# Nanobody contacts on an Algimonas HPt domain

The target was an HPt (histidine phosphotransfer) domain-containing protein from Algimonas.

Target sequence: MSERQIDFDHLNKYVGGDVALTREIFGLFVHQTEMWGRGLDPASDDDVWESVTHSLKGSAKAVGAVNLATLCEAAEALVGDKRRMGARDVAVQNIEFAIEQIRTEIQRWEHAQSLKDLRGE

Starting nanobody: QVQLVESGGGLVQPGGSLRLSCVDSRSISDYAAMNWYRQAPGKERELVAALLFQELAVYADSVKGRFTISRDNAKNTVYLQMRDLKPEDTAVYYCNLEPNDLGEEDPWGQGTQVTVSS

A model of the two together, with the target as the first chain:
């Protein structure tokens, strides 16, 4: 919980510190990870598994979440001969945990913005 | 080989319009970001427009309301529609597509020159 999951320097390339745009980006990330996460199933056919993990990787890259992107890339490879028993189950656990860490970081960021609004900052 | 090809630049009068295109020579793939940059003589390369999550367009303040980024996945093409062009928009415009796959960003193309002159 102590390590930052979102690369704000990456985000600032696009948003330049704009709070409203940052909030919109975070909303899209949460929505896309909920959508693709529902399809993250170890029992999936290889093409479905690849499609879901590839899409989650894209969502992670968009917010500069390098750890999540790395986990998704490793998971994406778990097809064909590389589809070992239990490997996808571990990958799902790690990906879901990383997404939750990012969501927690987003919630903390939102709380910090709300406090600034109340103080007139 | 991977090649990005920008086109659509040219000489235009102030107030005019141009549409830039960026074509990926590989098959279409999902991108985390699709970017247009520009570099004027003596200035650093700057982000002009980006399309995030395939759907969220963001723009530099200097071009908001005048430029529109879009895509056509069937043609593997990203567009930058530029309207109400001003002399300060004169630059070489570069496309940069950030694929979902990890590693280095795709190589920059050669760029396309946009010159706005009265």
């Amino acid at each position: 919980m102590s390590e930052r999951q979102i690369d704000f320097d990456h985000l600032n390339k696009y948003v330049g510190g704009d709070v409203a745009l940052t909030r919109e980006i975070f909303g899209l990330f949460v929505h896309q990870t909920e959508m693709w996460g529902r399809g993250l199933d170890p029992a999936s056919d290889d093409d479905v598994w690849e499609s879901v993990t590839h899409s989650l990787k894209g969502s992670a890259k968009a917010v500069g979440a390098v750890n999540l992107a790395t986990l998704c890339e490793a998971a994406e490879a778990l097809v064909g001969d590389k589809r070992r028993m239990g490997a996808r189950d571990v990958a799902v656990q790690n990906i879901e945990f990383a997404i939750e860490q990012i969501r927690t970081e987003i919630q903390r960021w939102e709380h910090a913005q709300s406090l600034k609004d109340l103080r007139g900052e | 080989q991977v090649q990005l090809v920008e086109s659509g630049g040219g000489l235009v009068q102030p107030g005019g319009s141009l549409r830039l295109s960026c074509v990926d020579s590989r098959s279409i793939s999902d991108y985390a970001a699709m970017n247009w940059y520009r570099q004027a003589p003596g200035k650093e390369r700057e982000l002009v427009a980006a399309l995030l999550f395939q759907e969220l367009a963001v723009y530099a303040d200097s071009v908001k309301g005048r430029f529109t980024i879009s895509r056509d996945n069937a043609k593997n093409t990203v567009y930058l529609q530029m309207r109400d062009l001003k002399p300060e928009d004169t630059a070489v415009y570069y496309c940069n597509l950030e694929p979902n796959d990890l590693g280095e960003e795709d190589p920059w193309g050669q760029g396309t020159q946009v010159t706005v002159s009265s």

The site lay across several target helices, with Y14, L21, I25 and L28 on one side, H54 to A62 in the middle, and A69 to E76 beyond. All structures and binding effects here were computed, not measured. Numbering runs sequentially along each chain, without an antibody scheme. Each round altered the template, the best design up to that point, and was compared with it.

## CDR2 and the surface around target Y14

Round 1 changed N to S at position 35, which hydrogen-bonded to target Y14, and F to Y at position 53, which lay among target I25, L28, F29, Q32, S59 and A62. The pair was predicted to impair binding severely. No reliable complex emerged, leaving the cause open, though serine may have been too short or the tyrosine hydroxyl awkward to bury.

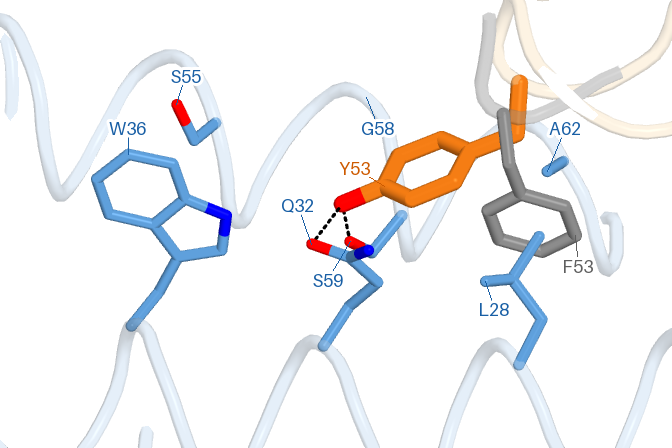
F to Y at position 53 near target L28, Q32 and S59, with the old side chain gray, the new one orange and target residues blue. The close-ups each come from a single predicted structure, whose polar contacts are dashed; a bond that most other predictions lack is treated as absent in the text.

Round 2 made L to Q at position 52 and L to I at position 56. The first leucine touched target Y14 and I25, the second E24, I25 and L28. The binder was now predicted to bind far less readily. Its placement was again uncertain, but polar glutamine plausibly suited this greasy surface poorly.

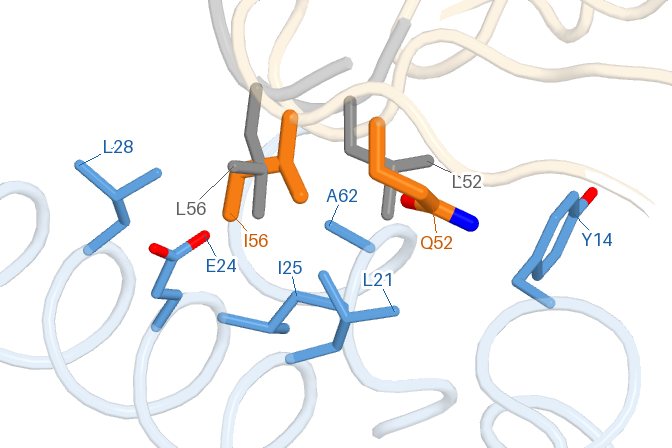
L to Q at position 52 and L to I at position 56, near target Y14, I25 and L28.

Round 3 tried L to I at position 52, beside target Y14 and I25, with N to R at position 100, which met target G58 and hydrogen-bonded to H54. Against the template, this was a weaker predicted binder. I52 no longer reached I25, and R100 kept both neighbours without the hydrogen bond. Either loss could have mattered.

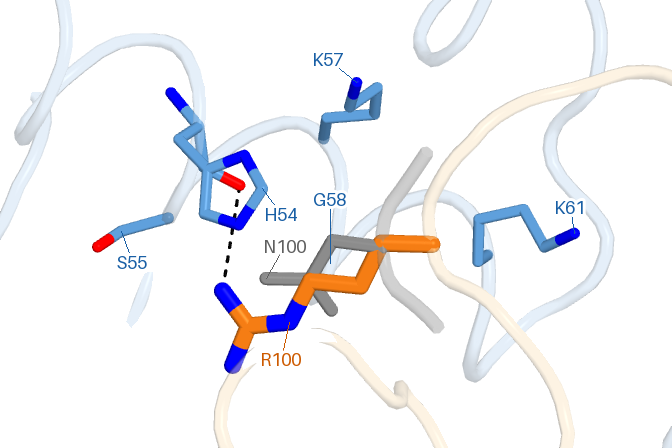
N to R at position 100, near target H54, K57 and G58.

Round 4 combined A to F at position 33, which grazed target Y14, with V to L at position 58, against target Y14 and L21. This was expected to impair binding. L58 kept those partners and F33 reached target H10, Y14 and A62. However, binder L52 left Y14, F53 left I25 and E98 lost its salt bridge to target K13, suggesting crowding.

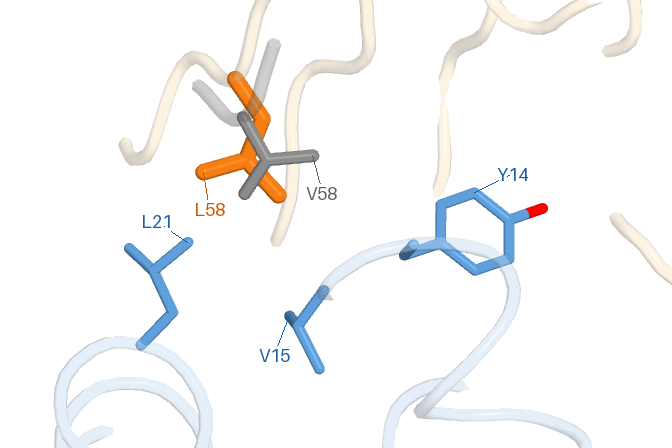
V to L at position 58, near target Y14, V15 and L21.

## The loops along the central target helix

Round 5 changed A to I at position 33, at the edge of target Y14, and N to V at position 100, the hydrogen-bond partner of target H54. The binder was now expected to bind more readily, and it became the template. I33 rested on target Y14 and A62, and V100 on H54, K57 and G58. Compact nonpolar contact apparently outweighed losing the hydrogen bond and binder E98's salt bridge.

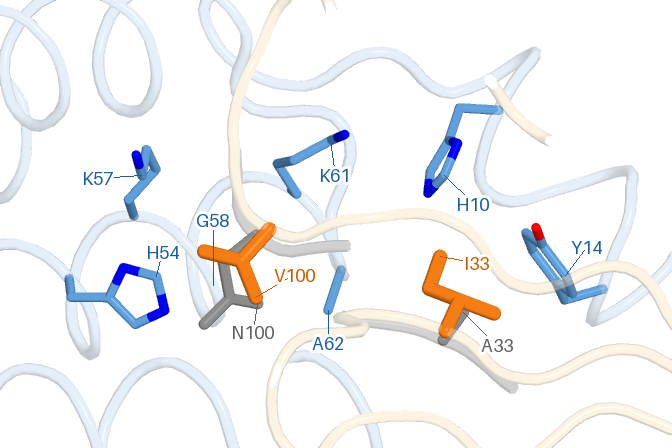
A to I at position 33 and N to V at position 100, near target Y14, H54, K57 and A62.

Round 6 made A to P at position 32, which brushed target G58 and K61, and L to F at position 52, then touching only target Y14. The variant was a stronger predicted binder and replaced the template. P32 settled against G58, while F52 spanned Y14 and target I25, which binder F53 released. The ring may have filled that space better, and proline may have stiffened CDR1.

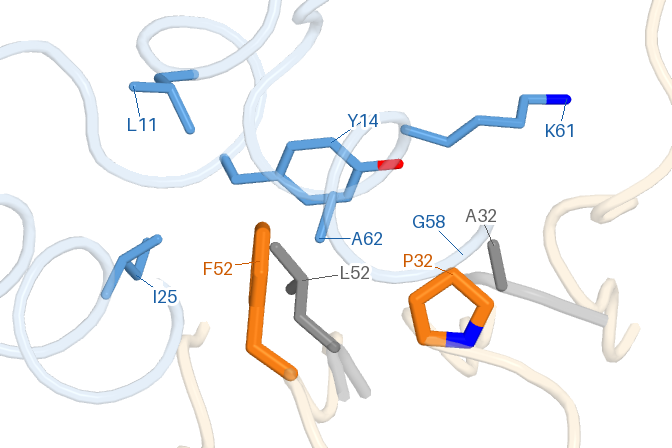
A to P at position 32 and L to F at position 52, near target Y14, I25 and G58.

Round 7 paired E to Y at position 55, just reaching target L28, with L to T at position 102, which covered target K61, A69, T70 and E73 and made a backbone hydrogen bond to E73. Predicted binding was much impaired. Y55 found no lasting partner and T102 only skimmed K61. Binder D30 gained target H54, but the lost leucine anchor likely counted for more.

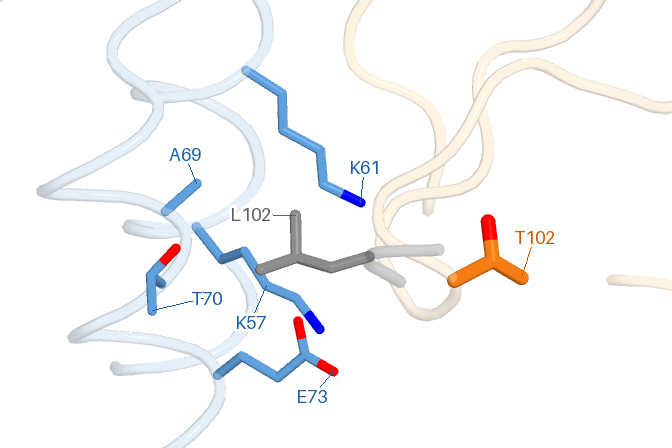
L to T at position 102, near target K61, A69, T70 and E73.

Round 8 introduced A to R at position 50, against target Y14, and L to V at position 56, against target E24 and I25. Afterwards the binder was predicted to bind far less readily. Both positions kept their partners, but binder I33 and E98 lost Y14, and V58 lost target L21. Arginine's bulk may have pushed these neighbours away.

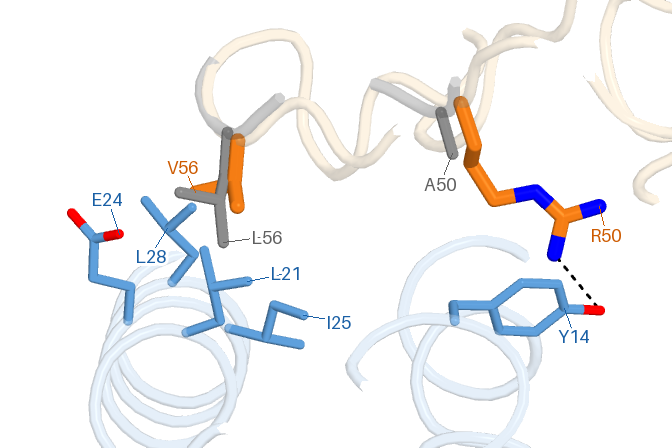
A to R at position 50 and L to V at position 56, near target Y14, E24 and I25.

Round 9 changed V to F at position 58, beside target Y14 and L21, and D to Y at position 101, which formed a salt bridge with target K57 near the like-charged E76. This variant was a far weaker predicted binder than the template. The nanobody shifted, with F58 meeting target V15, L21 and I25 and Y101 scarcely reaching K61. Binder P99 lost its backbone hydrogen bond to K61, and V100 left target H54 and K57. The larger residues seemed incompatible with the original placement.

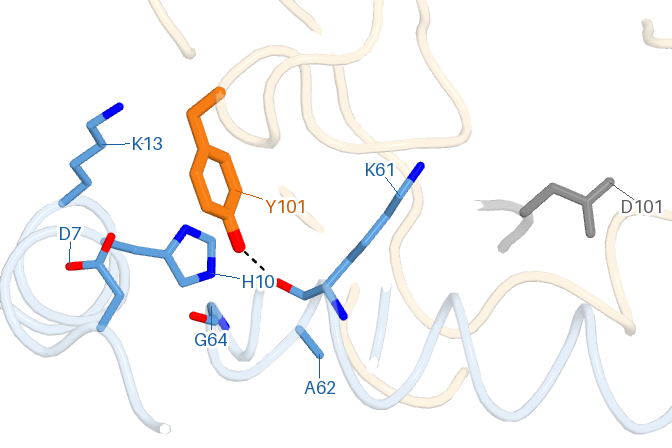
D to Y at position 101, with the old binder laid onto the new pose, near target H10, K13 and K61.

## CDR1 and neighbouring contacts

Round 10 made I to L at position 28, which had no steady partner, and F to L at position 53, among target L28, F29, Q32, S59 and A62. Together they were predicted to improve binding, and both were carried forward. Position 28 stayed clear of the target, while L53 traded F29 for G58. Binder D30 gained a hydrogen bond to target H54 and P32 reached K61, although V58 left Y14 and V100 left G58. The smaller residue may have let CDR1 sit closer.

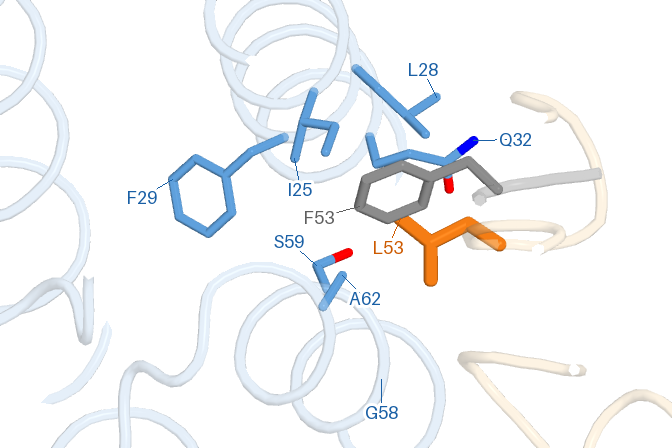
F to L at position 53, near target L28, Q32, G58 and A62.

Round 11 tried S to T at position 29, lightly touching target H54, and P to N at position 32, against target G58 and K61. The binder was then expected to bind less readily. T29's backbone hydrogen-bonded to H54, and N32 bonded to G58's backbone. These bonds apparently did not repay the loss of binder D30's bond to H54 and of I33's contact with target A62.

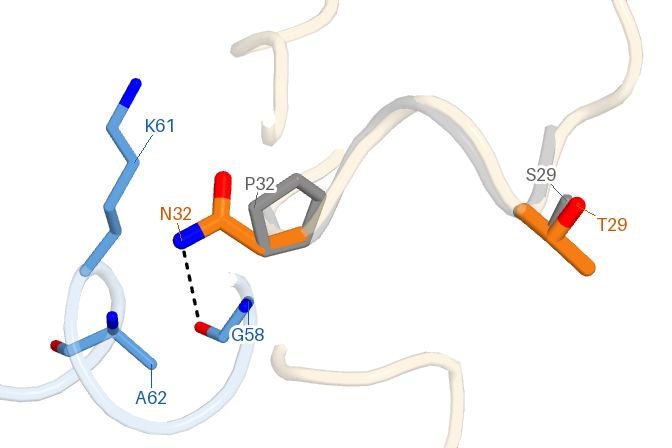
S to T at position 29 and P to N at position 32, near target G58, K61 and A62.

Round 12 combined I to F at position 33, on target Y14 and A62, with L to S at position 102, on target A69, T70 and E73. The variant was a far weaker predicted binder. F33 added target H10 and K61, but binder F52 left A62 and E55 left target L28. S102 merely grazed K61, again suggesting that small polar residues could not replace leucine.

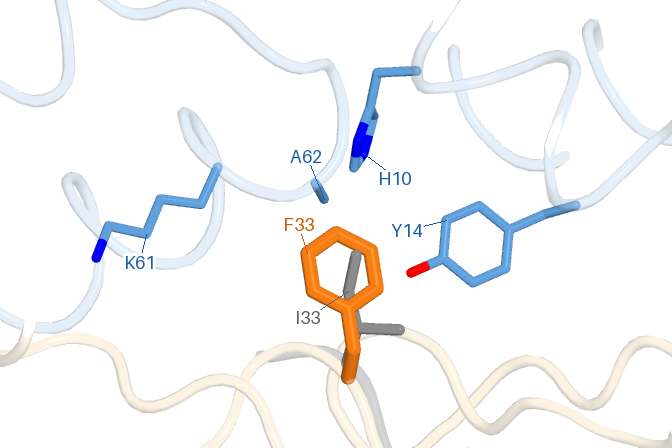
I to F at position 33, near target H10, Y14, K61 and A62.

## Position 52 and the CDR3 contacts

Round 13 changed F to W at position 52, among target Y14, I25 and A62, and P to L at position 99, whose backbone hydrogen-bonded to target K61. This was predicted to impair binding greatly. The bond survived and W52 added target L11, but binder P32, L53 and L56 lost target K61, G58 and L28 respectively. Tryptophan may have been too large, or CDR3 too flexible without proline.

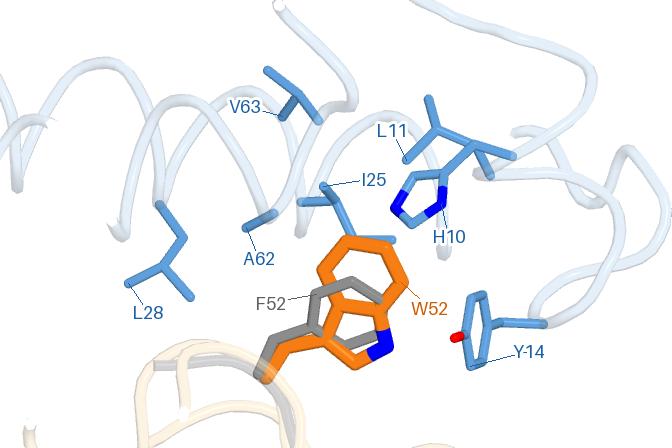
F to W at position 52, near target L11, Y14, I25 and A62.

Round 14 made F to L at position 52, in that same pocket, and D to Y at position 101, paired with target K57 near E73 and E76. The binder was now predicted to bind less readily. L52 held only target Y14, and binder L53 shifted toward I25 and F29. Y101 met target H54 and made a backbone bond to K61, without a salt bridge. An underfilled pocket was one plausible cause.

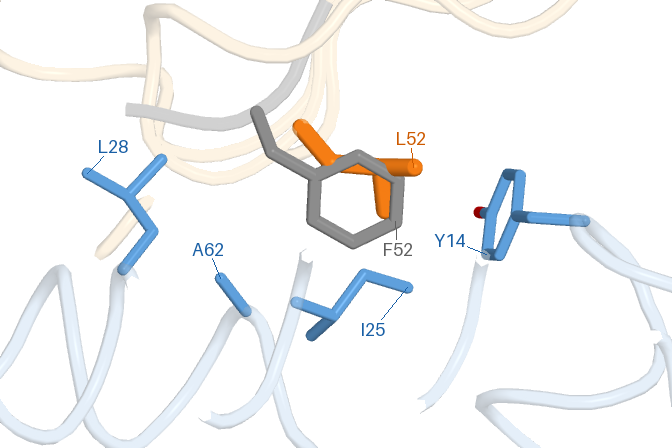
F to L at position 52, near target Y14, I25 and A62.

Round 15 tried D to Y at position 30, hydrogen-bonded to target H54, and D to Q at position 101, the partner of target K57. The variant was predicted to bind about as well as the template, which was kept. Y30 leaned on H54, binder S29's backbone bonded to it, and Q101 hydrogen-bonded to target E73. Relief from nearby acidic residues may have offset the lost salt bridge.

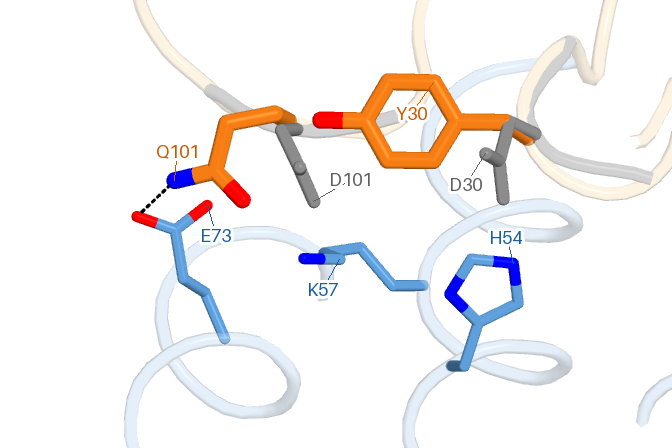
D to Y at position 30 and D to Q at position 101, near target H54, K57 and E73.

Round 16 paired F to Y at position 52, against target Y14, I25 and A62, with P to E at position 99, backbone-bonded to target K61. Modelled binding was much impaired. Both positions kept their contacts, and only binder L56's contact with target L28 disappeared, which explained little. A buried hydroxyl or the loss of proline's rigidity may have been costly.

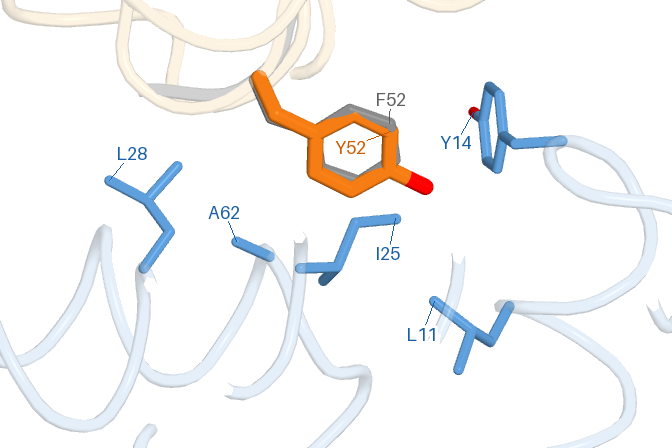
F to Y at position 52, near target Y14, I25 and A62.

Round 17 combined F to L at position 52, touching target Y14, I25 and A62, with L to W at position 102, on target A69, T70 and E73. The binder was then expected to bind less readily. L52 lost A62, binder L53 again shifted toward target F29, and W102 touched only K61. Neither replacement seemed to fit its surface as well.

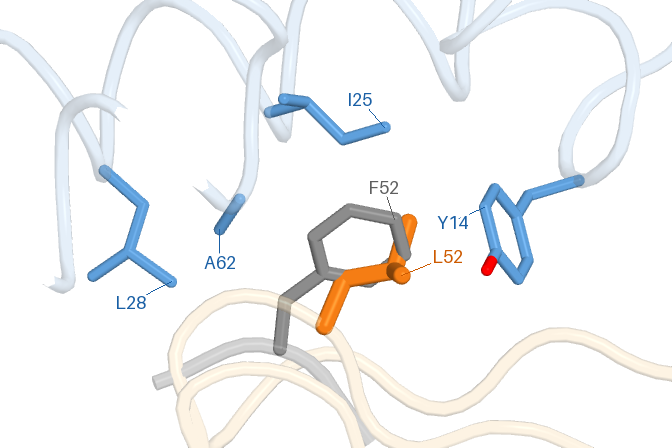
F to L at position 52, near target Y14, I25, L28 and A62.

## The whole interface

The best design came from round 10 and carried the changes of rounds 5, 6 and 10. It was predicted to bind far better than the start, with a confidently modelled interface.

Final nanobody: QVQLVESGGGLVQPGGSLRLSCVDSRSLSDYPIMNWYRQAPGKERELVAALFLQELAVYADSVKGRFTISRDNAKNTVYLQMRDLKPEDTAVYYCNLEPVDLGEEDPWGQGTQVTVSS

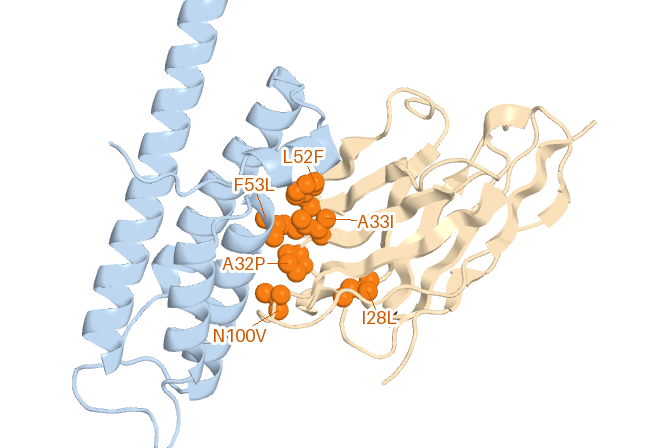
The final complex, with the target pale blue, the binder pale orange and side chains that differ from the start as orange spheres.

Changes came in pairs, so preferences at single positions remained inferences. The predictions favored a closely fitted nonpolar core: binder I33, A50 and F52 around target Y14, with L53 and L56 against target L28 and its neighbours. Along the central helix they favored compact residues, namely binder P32, P99 and V100. Binder L102 held the far edge at target A69, T70 and E73, where threonine, serine and tryptophan all lost contact.

Polar contacts looked more exchangeable, since positions 30 and 101 together accepted tyrosine and glutamine. The predictions argued against extra bulk at positions 50 and 58, phenylalanine at 33, polar or oversized residues at 52, and removing the prolines. New contacts tended not to pay when neighbouring residues lost theirs.